Antibody Fv designs against a CRM domain-containing protein

The target is a CRM domain-containing protein from a Gammaproteobacteria bacterium.

Target sequence: MFKKNAQKKYLRKLGHKLKPVVFIGNSGLSESVLKELFSTINHHELIKIKIKASNRIIRDQIIDEICKKTATQLVTQIGGIALIYKKNPETPKIKLPK

Starting heavy and light chains, each numbered sequentially: VH: QVQLQQSDAELVKPGASVKISCKASGYSFTMFHMHWAKQKPEQGLEWIGYIQPSDGETKYNEKFKGKATLTADKSSSTAYMQLNSLTSEDSAVYFCKRLGFDHWGQGTTLTVSS VL: DIQMTQSPASLSVSVGETVTITCRASENIKNLLAWYQQKQGKSPQLLVYAASTLADGVPSRFSGSGSGTQYSLKINSLQSEDFGSYYCQHNLFYRTTFGGGTRLEIK

Computed backbone of the complex, before any changes:
Amino acid sequence: MFKKNAQKKYLRKLGHKLKPVVFIGNSGLSESVLKELFSTINHHELIKIKIKASNRIIRDQIIDEICKKTATQLVTQIGGIALIYKKNPETPKIKLPK
Amino acid sequence: QVQLQQSDAELVKPGASVKISCKASGYSFTMFHMHWAKQKPEQGLEWIGYIQPSDGETKYNEKFKGKATLTADKSSSTAYMQLNSLTSEDSAVYFCKRLGFDHWGQGTTLTVSS
Amino acid sequence: DIQMTQSPASLSVSVGETVTITCRASENIKNLLAWYQQKQGKSPQLLVYAASTLADGVPSRFSGSGSGTQYSLKINSLQSEDFGSYYCQHNLFYRTTFGGGTRLEIK
Repeated sequence: MFKKNAQKKYLRKLGHKLKPVVFIGNSGLSESVLKELFSTINHHELIKIKIKASNRIIRDQIIDEICKKTATQLVTQIGGIALIYKKNPETPKIKLPK
Repeated sequence: QVQLQQSDAELVKPGASVKISCKASGYSFTMFHMHWAKQKPEQGLEWIGYIQPSDGETKYNEKFKGKATLTADKSSSTAYMQLNSLTSEDSAVYFCKRLGFDHWGQGTTLTVSS
Repeated sequence: DIQMTQSPASLSVSVGETVTITCRASENIKNLLAWYQQKQGKSPQLLVYAASTLADGVPSRFSGSGSGTQYSLKINSLQSEDFGSYYCQHNLFYRTTFGGGTRLEIK
């Protein structure tokens, strides 16, 4: 949970130029996808993911589950693309504004 | 609204087999794993395994290999667990649970009478 | 497999008291831990996920904490509806194990 709107806005700005690095397709949430998500978010702290689901309800359920299973926060979502964030306390890379 | 409706309680003889069903609605059945858990009376929960309905991939707790077989029918959005070679140690409540934390079936009570 | 050691196994306490239930994992589970409440004859209900995040609708008297291998559920100012069984569950990806449970009874 973000402490201030300024932090969410900052992360959105940082993420604007990012390309999706994890894709969820017709096979849904698999063990390998979740392992990849967890590793990738710990390394980068801020990533985009793309969910190829035509149904908005299904897409939103998948994003919610990803955030819960990886202990990440949703920064923004535009269509099938979600920007998610998790601080790496051992090797932090992104410094959030106060 | 996610719903998982399990089949009714079963009373069976030792040595028999039983197949418990879990009918899913309110979400895309093939997009999430279906997990199963066992709970003996006044005891804790044990994870049995999961199935990915899209392709039938399964993973089992080693304790339940050979005891439990998980299957899914995409056309009816129903997951199944078959338990073989039943003994009184298999008497328990069995739950299906969608991938996640908060979507559980109501439980199916299995009684194996000696 | 990751083992979860939950303690205590049971507690007998009064309404208004504060209790703490602990779970220890056999290896670092990276805060991927949930807490459940289960009433007699019902399915488990989620209280906490990601070690410290309250599920929607859960009263603020519940709190989760911990990291690495050591995790706790705290219940402040117990209410009569809080009696029942409590379980931790690690869910590091799809590798999942439940703790042995804690039965919380009225003194």

All structures and binding effects described here are computed, not measured.

1. Q: What happens with tryptophan in place of heavy Phe32 and arginine in place of heavy Leu99? A: The pair is predicted to be severely damaging, and the starting design remains the running best. Phe32 lies against target Leu29, Gln61, Ile62 and Glu65, and Leu99 also touches Leu29. The variant has no reliable pose, but extra bulk or charge may disrupt this largely nonpolar patch.

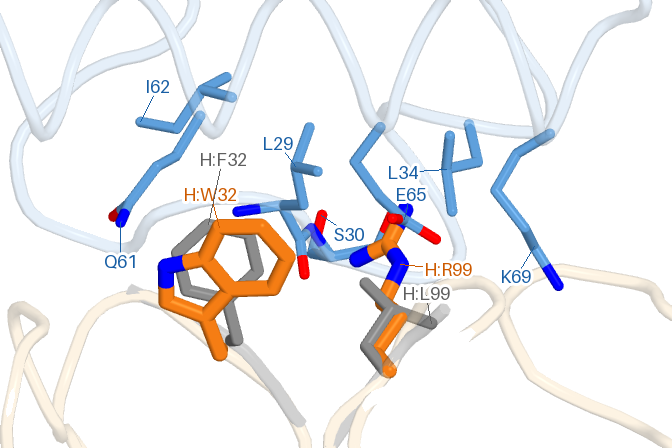
Heavy Trp32 and Arg99 are overlaid on the earlier pose near target Leu29, Ile62 and Glu65, with old side chains gray, new ones orange and target residues blue. Only one of the repeated predictions is pictured each time, with dashes for its possible hydrogen bonds; some don't hold up in repeat predictions, and the text doesn't count them.

2. Q: What about tyrosine in place of heavy Ser54 and phenylalanine in place of light Tyr49? A: This design is far inferior by the score and is dropped. Ser54 sits against target Ser27, and Tyr49 against target Lys68. A large ring might crowd the Ser27 loop, though without a trustworthy pose the cause is uncertain.

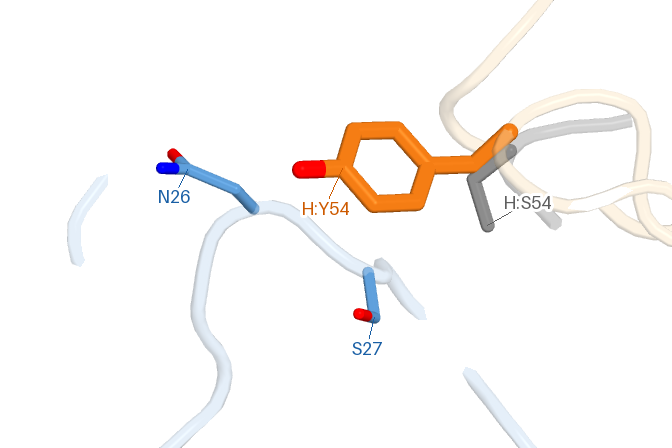
Heavy Tyr54 is overlaid on the earlier pose beside target Asn26 and Ser27.

3. Q: How does alanine in place of heavy Ser28 fare? A: It is predicted to be advantageous and becomes the running best. Both side chains touch target Ile58, whose hydrocarbon surface may suit a methyl better than a hydroxyl. Elsewhere, heavy His33 gains a hydrogen bond to the target Leu29 backbone, and heavy Leu99 takes over from heavy Phe101 against target Lys69.

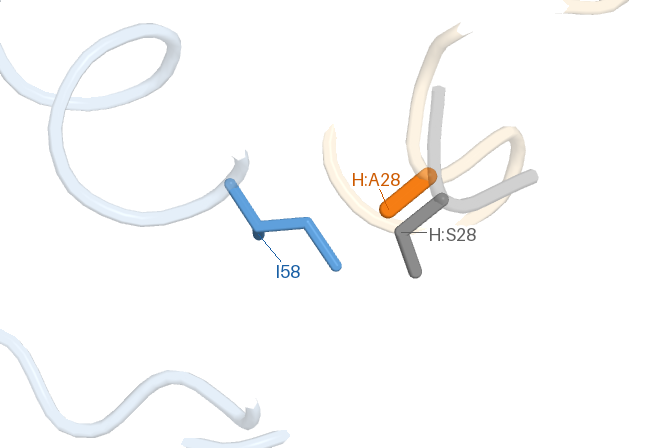
Heavy Ala28 replaces serine beside target Ile58.

4. Q: What comes of glutamate in place of light Ala55 and asparagine in place of light Leu92? A: Together they are predicted to be helpful, and both are kept. Ala55 has no lasting target contact, whereas Glu55 forms a salt bridge with target Lys68. Position 92 loses its packing on target Phe38, and heavy Gly100 its backbone bond to target Glu65. The new charge pair is a plausible source of the gain, but neither change is tested alone.

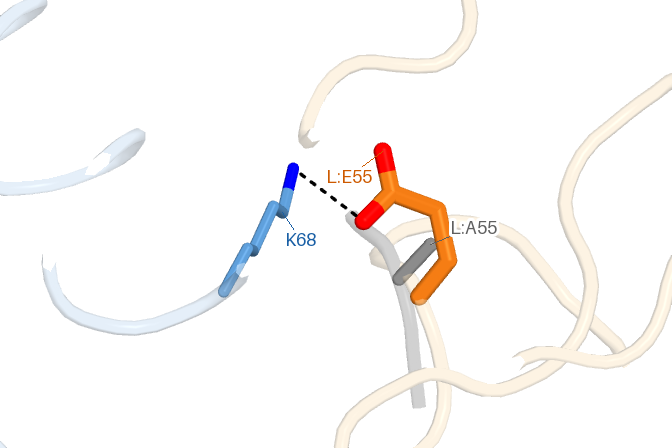
Light Glu55 replaces alanine near target Lys68.

5. Q: How do isoleucine in place of light Ala50 and histidine in place of light Phe93 compare? A: The design is inferior by the score, so the running best stands. Ile50 adds target Lys68 to its contact with Ala71. His93 keeps target Leu34, Lys35 and Phe38 but loses Lys69 and Thr70. A smaller, more polar ring may suit this surface less well, or isoleucine may be too bulky.

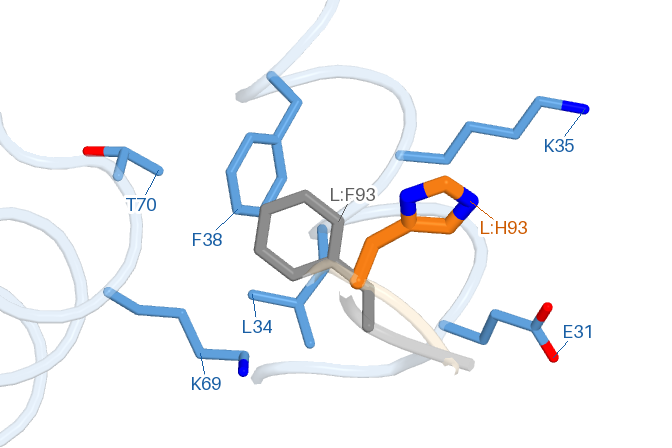
Light His93 replaces phenylalanine near target Leu34, Lys35 and Phe38.

6. Q: What does phenylalanine in place of heavy Met31 do? A: It is predicted to be tolerated, with no clear gain, and is not kept. The ring retains methionine's contacts with target Gly28 and Ile62 and adds Asn26 and Ile58. The backbone hydrogen bond to target Leu29 persists and may matter more than the added packing.

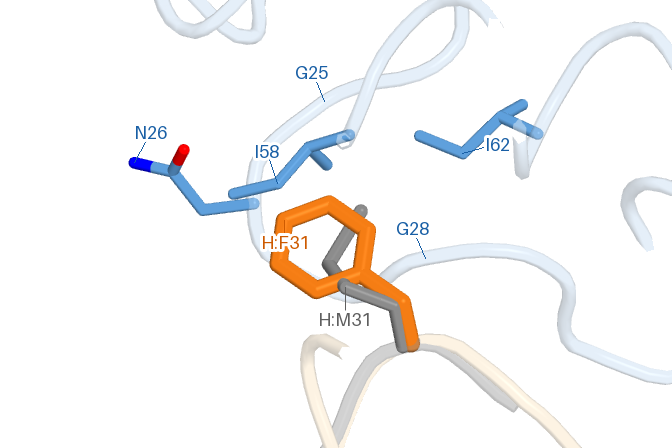
Heavy Phe31 replaces methionine near target Asn26, Gly28, Ile58 and Ile62.

7. Q: What follows from glutamine in place of heavy His33 and tyrosine in place of light Phe93? A: The result is superior by the score and becomes the running best. Gln33 gives up histidine's bond to the target Leu29 backbone and its packing on Glu31, only grazing that region. Heavy Leu99 gains contact with target Leu29 and Leu34, perhaps because it has more room. Tyr93 keeps target Leu34, Lys35 and Phe38 while losing Lys69 and Thr70. His93 loses the same contacts, so that loss alone does not explain design 5.

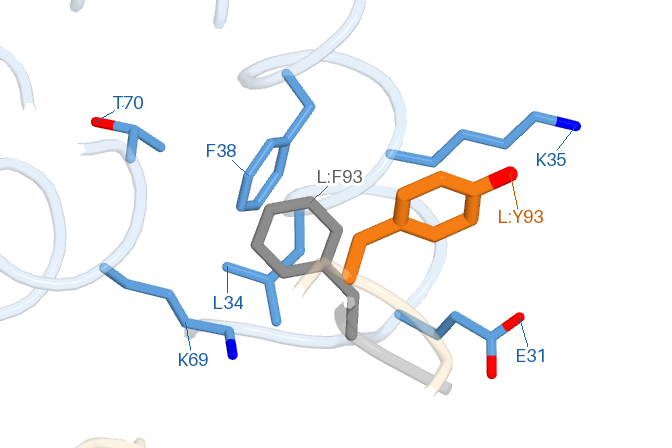
Light Tyr93 replaces phenylalanine near target Leu34, Lys35 and Phe38.

8. Q: What about leucine in place of heavy Ala28 and phenylalanine in place of light Tyr49? A: The pair is predicted to be harmless but no better, and is set aside. Leu28 still touches target Ile58, and Phe49 still rests on target Lys68. The tyrosine hydroxyl seems dispensable, which points toward heavy Tyr54 as the problem in design 2.

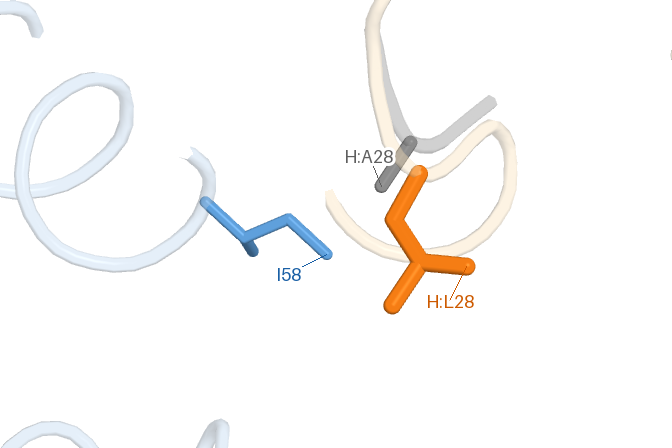
Heavy Leu28 replaces alanine beside target Ile58.

9. Q: How do arginine in place of heavy Gln33 and glutamine in place of heavy Ser54 fare? A: They are predicted to be very harmful and are discarded. Gln33 skims target Leu29, Ser30, Glu31 and Leu34, while Ser54 hydrogen-bonds to the target Ser27 backbone. No dependable pose emerges, and either longer side chain could be crowding the interface.

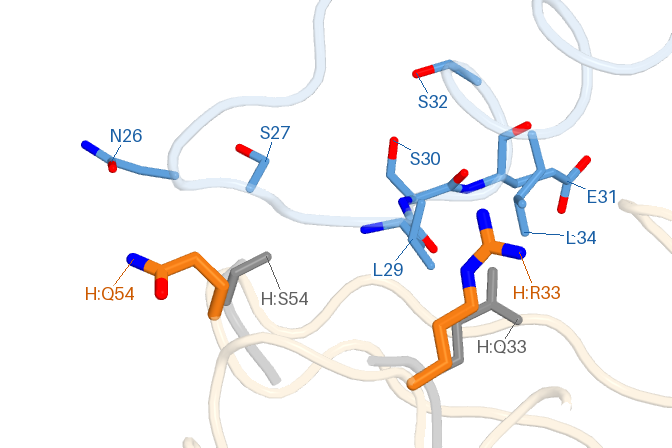
Heavy Arg33 and Gln54 are overlaid on the earlier pose near target Ser27, Leu29 and Glu31.

10. Q: What happens with valine in place of heavy Leu99 and glutamate in place of light Leu32? A: By the score this design is far inferior, and neither change is kept. Val99 keeps target Lys69 and touches Glu65, but no longer reaches Leu29 or Leu34. Glu32 stays on target Phe38 and trades Thr70 for a salt bridge with Lys86. That bridge apparently cannot offset the lost nonpolar packing.

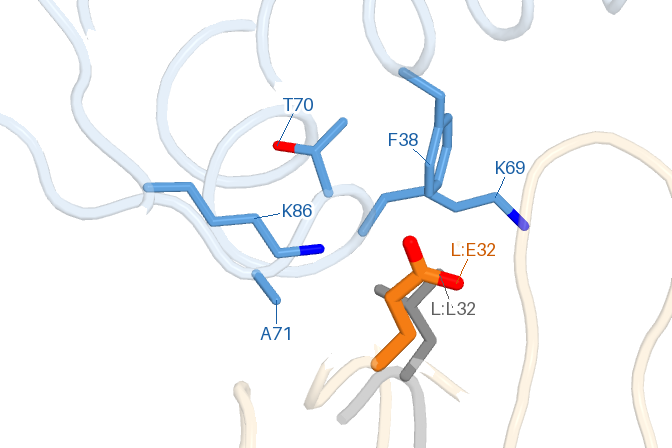
Light Glu32 replaces leucine near target Phe38, Thr70 and Lys86.

11. Q: What comes of aspartate in place of heavy Tyr50 and serine in place of heavy Gly100? A: The pair is predicted to be tolerated, without benefit, and the running best stays. Position 50 loses its hydrogen bond to target Glu31. Ser100 lacks glycine's backbone bond to target Glu65 and only brushes Lys69. Heavy Gln52 also loses its bond to target Ser27, so these polar links appear dispensable.

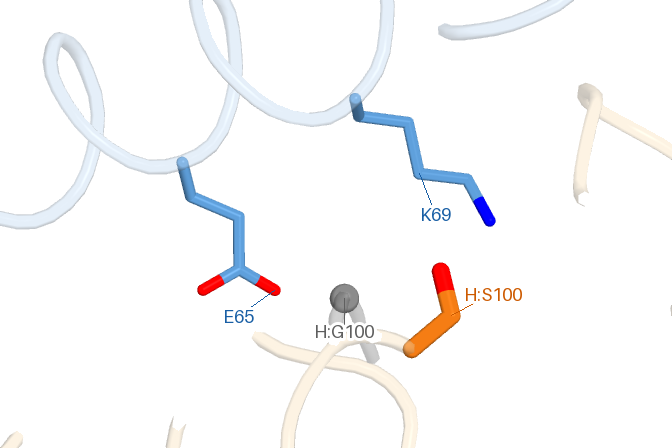
Heavy Ser100 replaces glycine near target Glu65 and Lys69.

12. Q: What about phenylalanine in place of heavy Met31, now with glutamate in place of light Lys30? A: This design is level by the score and is not adopted. Phe31 adds contacts with target Gly25 and Ala53 and retains the backbone bond to Leu29. Glu30 loses lysine's backbone bond to target Lys86 and forms no salt bridge, despite the opposite charges.

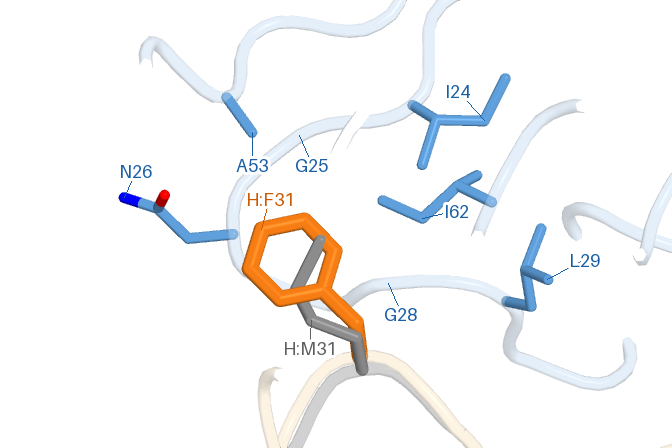
Heavy Phe31 replaces methionine near target Gly25, Asn26, Ala53 and Ile62.

13. Q: How do asparagine in place of heavy Phe32 and glutamate in place of heavy Leu99 compare? A: They are predicted to be severely damaging and are dropped. The original residues together cover target Leu29, Leu34 and Ile62, and the variant finds no reliable pose. Polar side chains probably suit these hydrocarbon surfaces poorly.

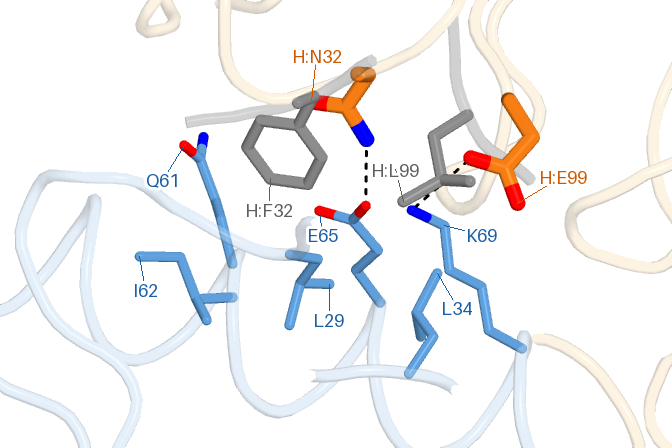
Heavy Asn32 and Glu99 are shown with target Leu29, Leu34, Ile62 and Glu65.

14. Q: What follows from isoleucine in place of light Tyr49 and alanine in place of light Tyr93? A: The combination is predicted to be very harmful, so both tyrosines stay. Ile49 still touches target Lys68. Ala93 keeps target Leu34 and Phe38, but leaves Lys35 to light Tyr94. Although most contacts survive, losing two broad rings likely reduces the buried surface.

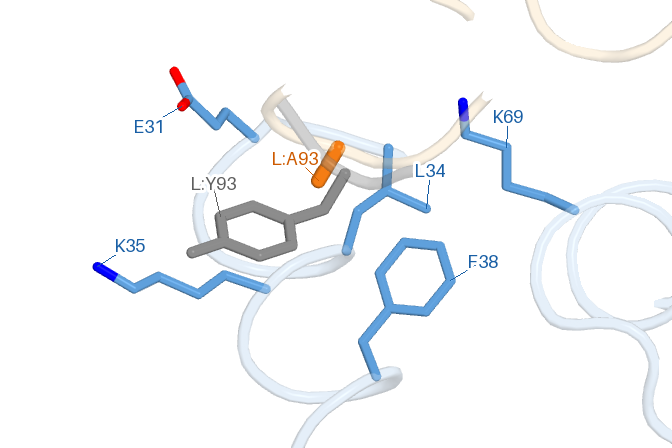
Light Ala93 replaces tyrosine near target Leu34, Lys35 and Phe38.

15. Q: What does tyrosine in place of light Asn91 do? A: It is predicted to be harmless, with no advantage, and is not kept. Packing against target Lys69 replaces a hydrogen bond to it. Light Tyr94 gains contact with target Glu31, while light Leu32, Ala50 and Asn92 lose target Thr70, Ala71 and Phe38, respectively. These shifts may cancel out.

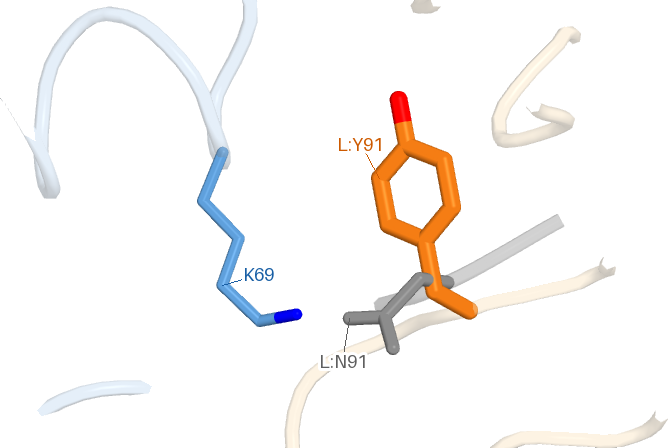
Light Tyr91 replaces asparagine beside target Lys69.

Design 7 is the overall best and is far superior to the start by the score. It carries heavy Ala28 and Gln33 with light Glu55, Asn92 and Tyr93. In its final, confidently predicted interface, Asn92 does touch target Phe38, and its backbone bonds to target Lys69.

Final sequences: VH: QVQLQQSDAELVKPGASVKISCKASGYAFTMFQMHWAKQKPEQGLEWIGYIQPSDGETKYNEKFKGKATLTADKSSSTAYMQLNSLTSEDSAVYFCKRLGFDHWGQGTTLTVSS VL: DIQMTQSPASLSVSVGETVTITCRASENIKNLLAWYQQKQGKSPQLLVYAASTLEDGVPSRFSGSGSGTQYSLKINSLQSEDFGSYYCQHNNYYRTTFGGGTRLEIK

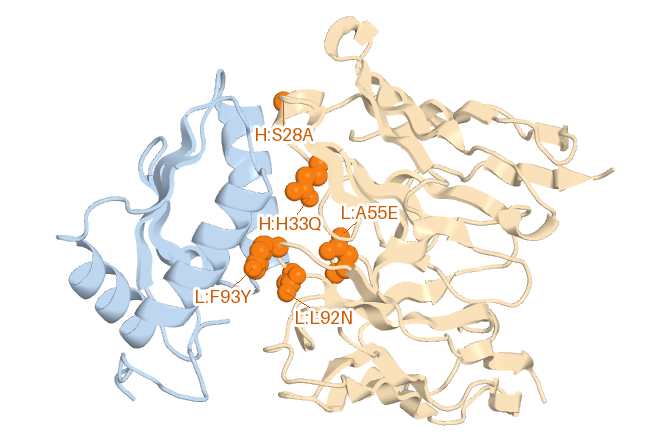
The final complex shows the target in pale blue, the binder in pale orange and side chains that differ from the start as orange spheres.

For this target, the predictions favor nonpolar cover of Leu29, Leu34 and Ile62 by heavy Phe32 and Leu99, with alanine or leucine at heavy 28 against target Ile58. Heavy 31 accepts methionine or phenylalanine, with its backbone bonded to target Leu29. Light Leu32 and an aromatic residue at light 93, tyrosine in the best design, cover target Phe38.

Around this core, the favored design pairs target Lys68 with light Glu55, heavy Asp102 and a ring at light 49. Target Glu65 meets heavy Arg98, and target Glu31 meets heavy Lys59, though the two basic residues are never varied.

The predictions argue against charge or shortening at heavy 99, a bulkier or polar residue at heavy 32, enlarging heavy Ser54, arginine at heavy 33, charge at light 32, and removing the rings at light 49 and 93. All these warnings come from paired changes, so individual blame remains uncertain.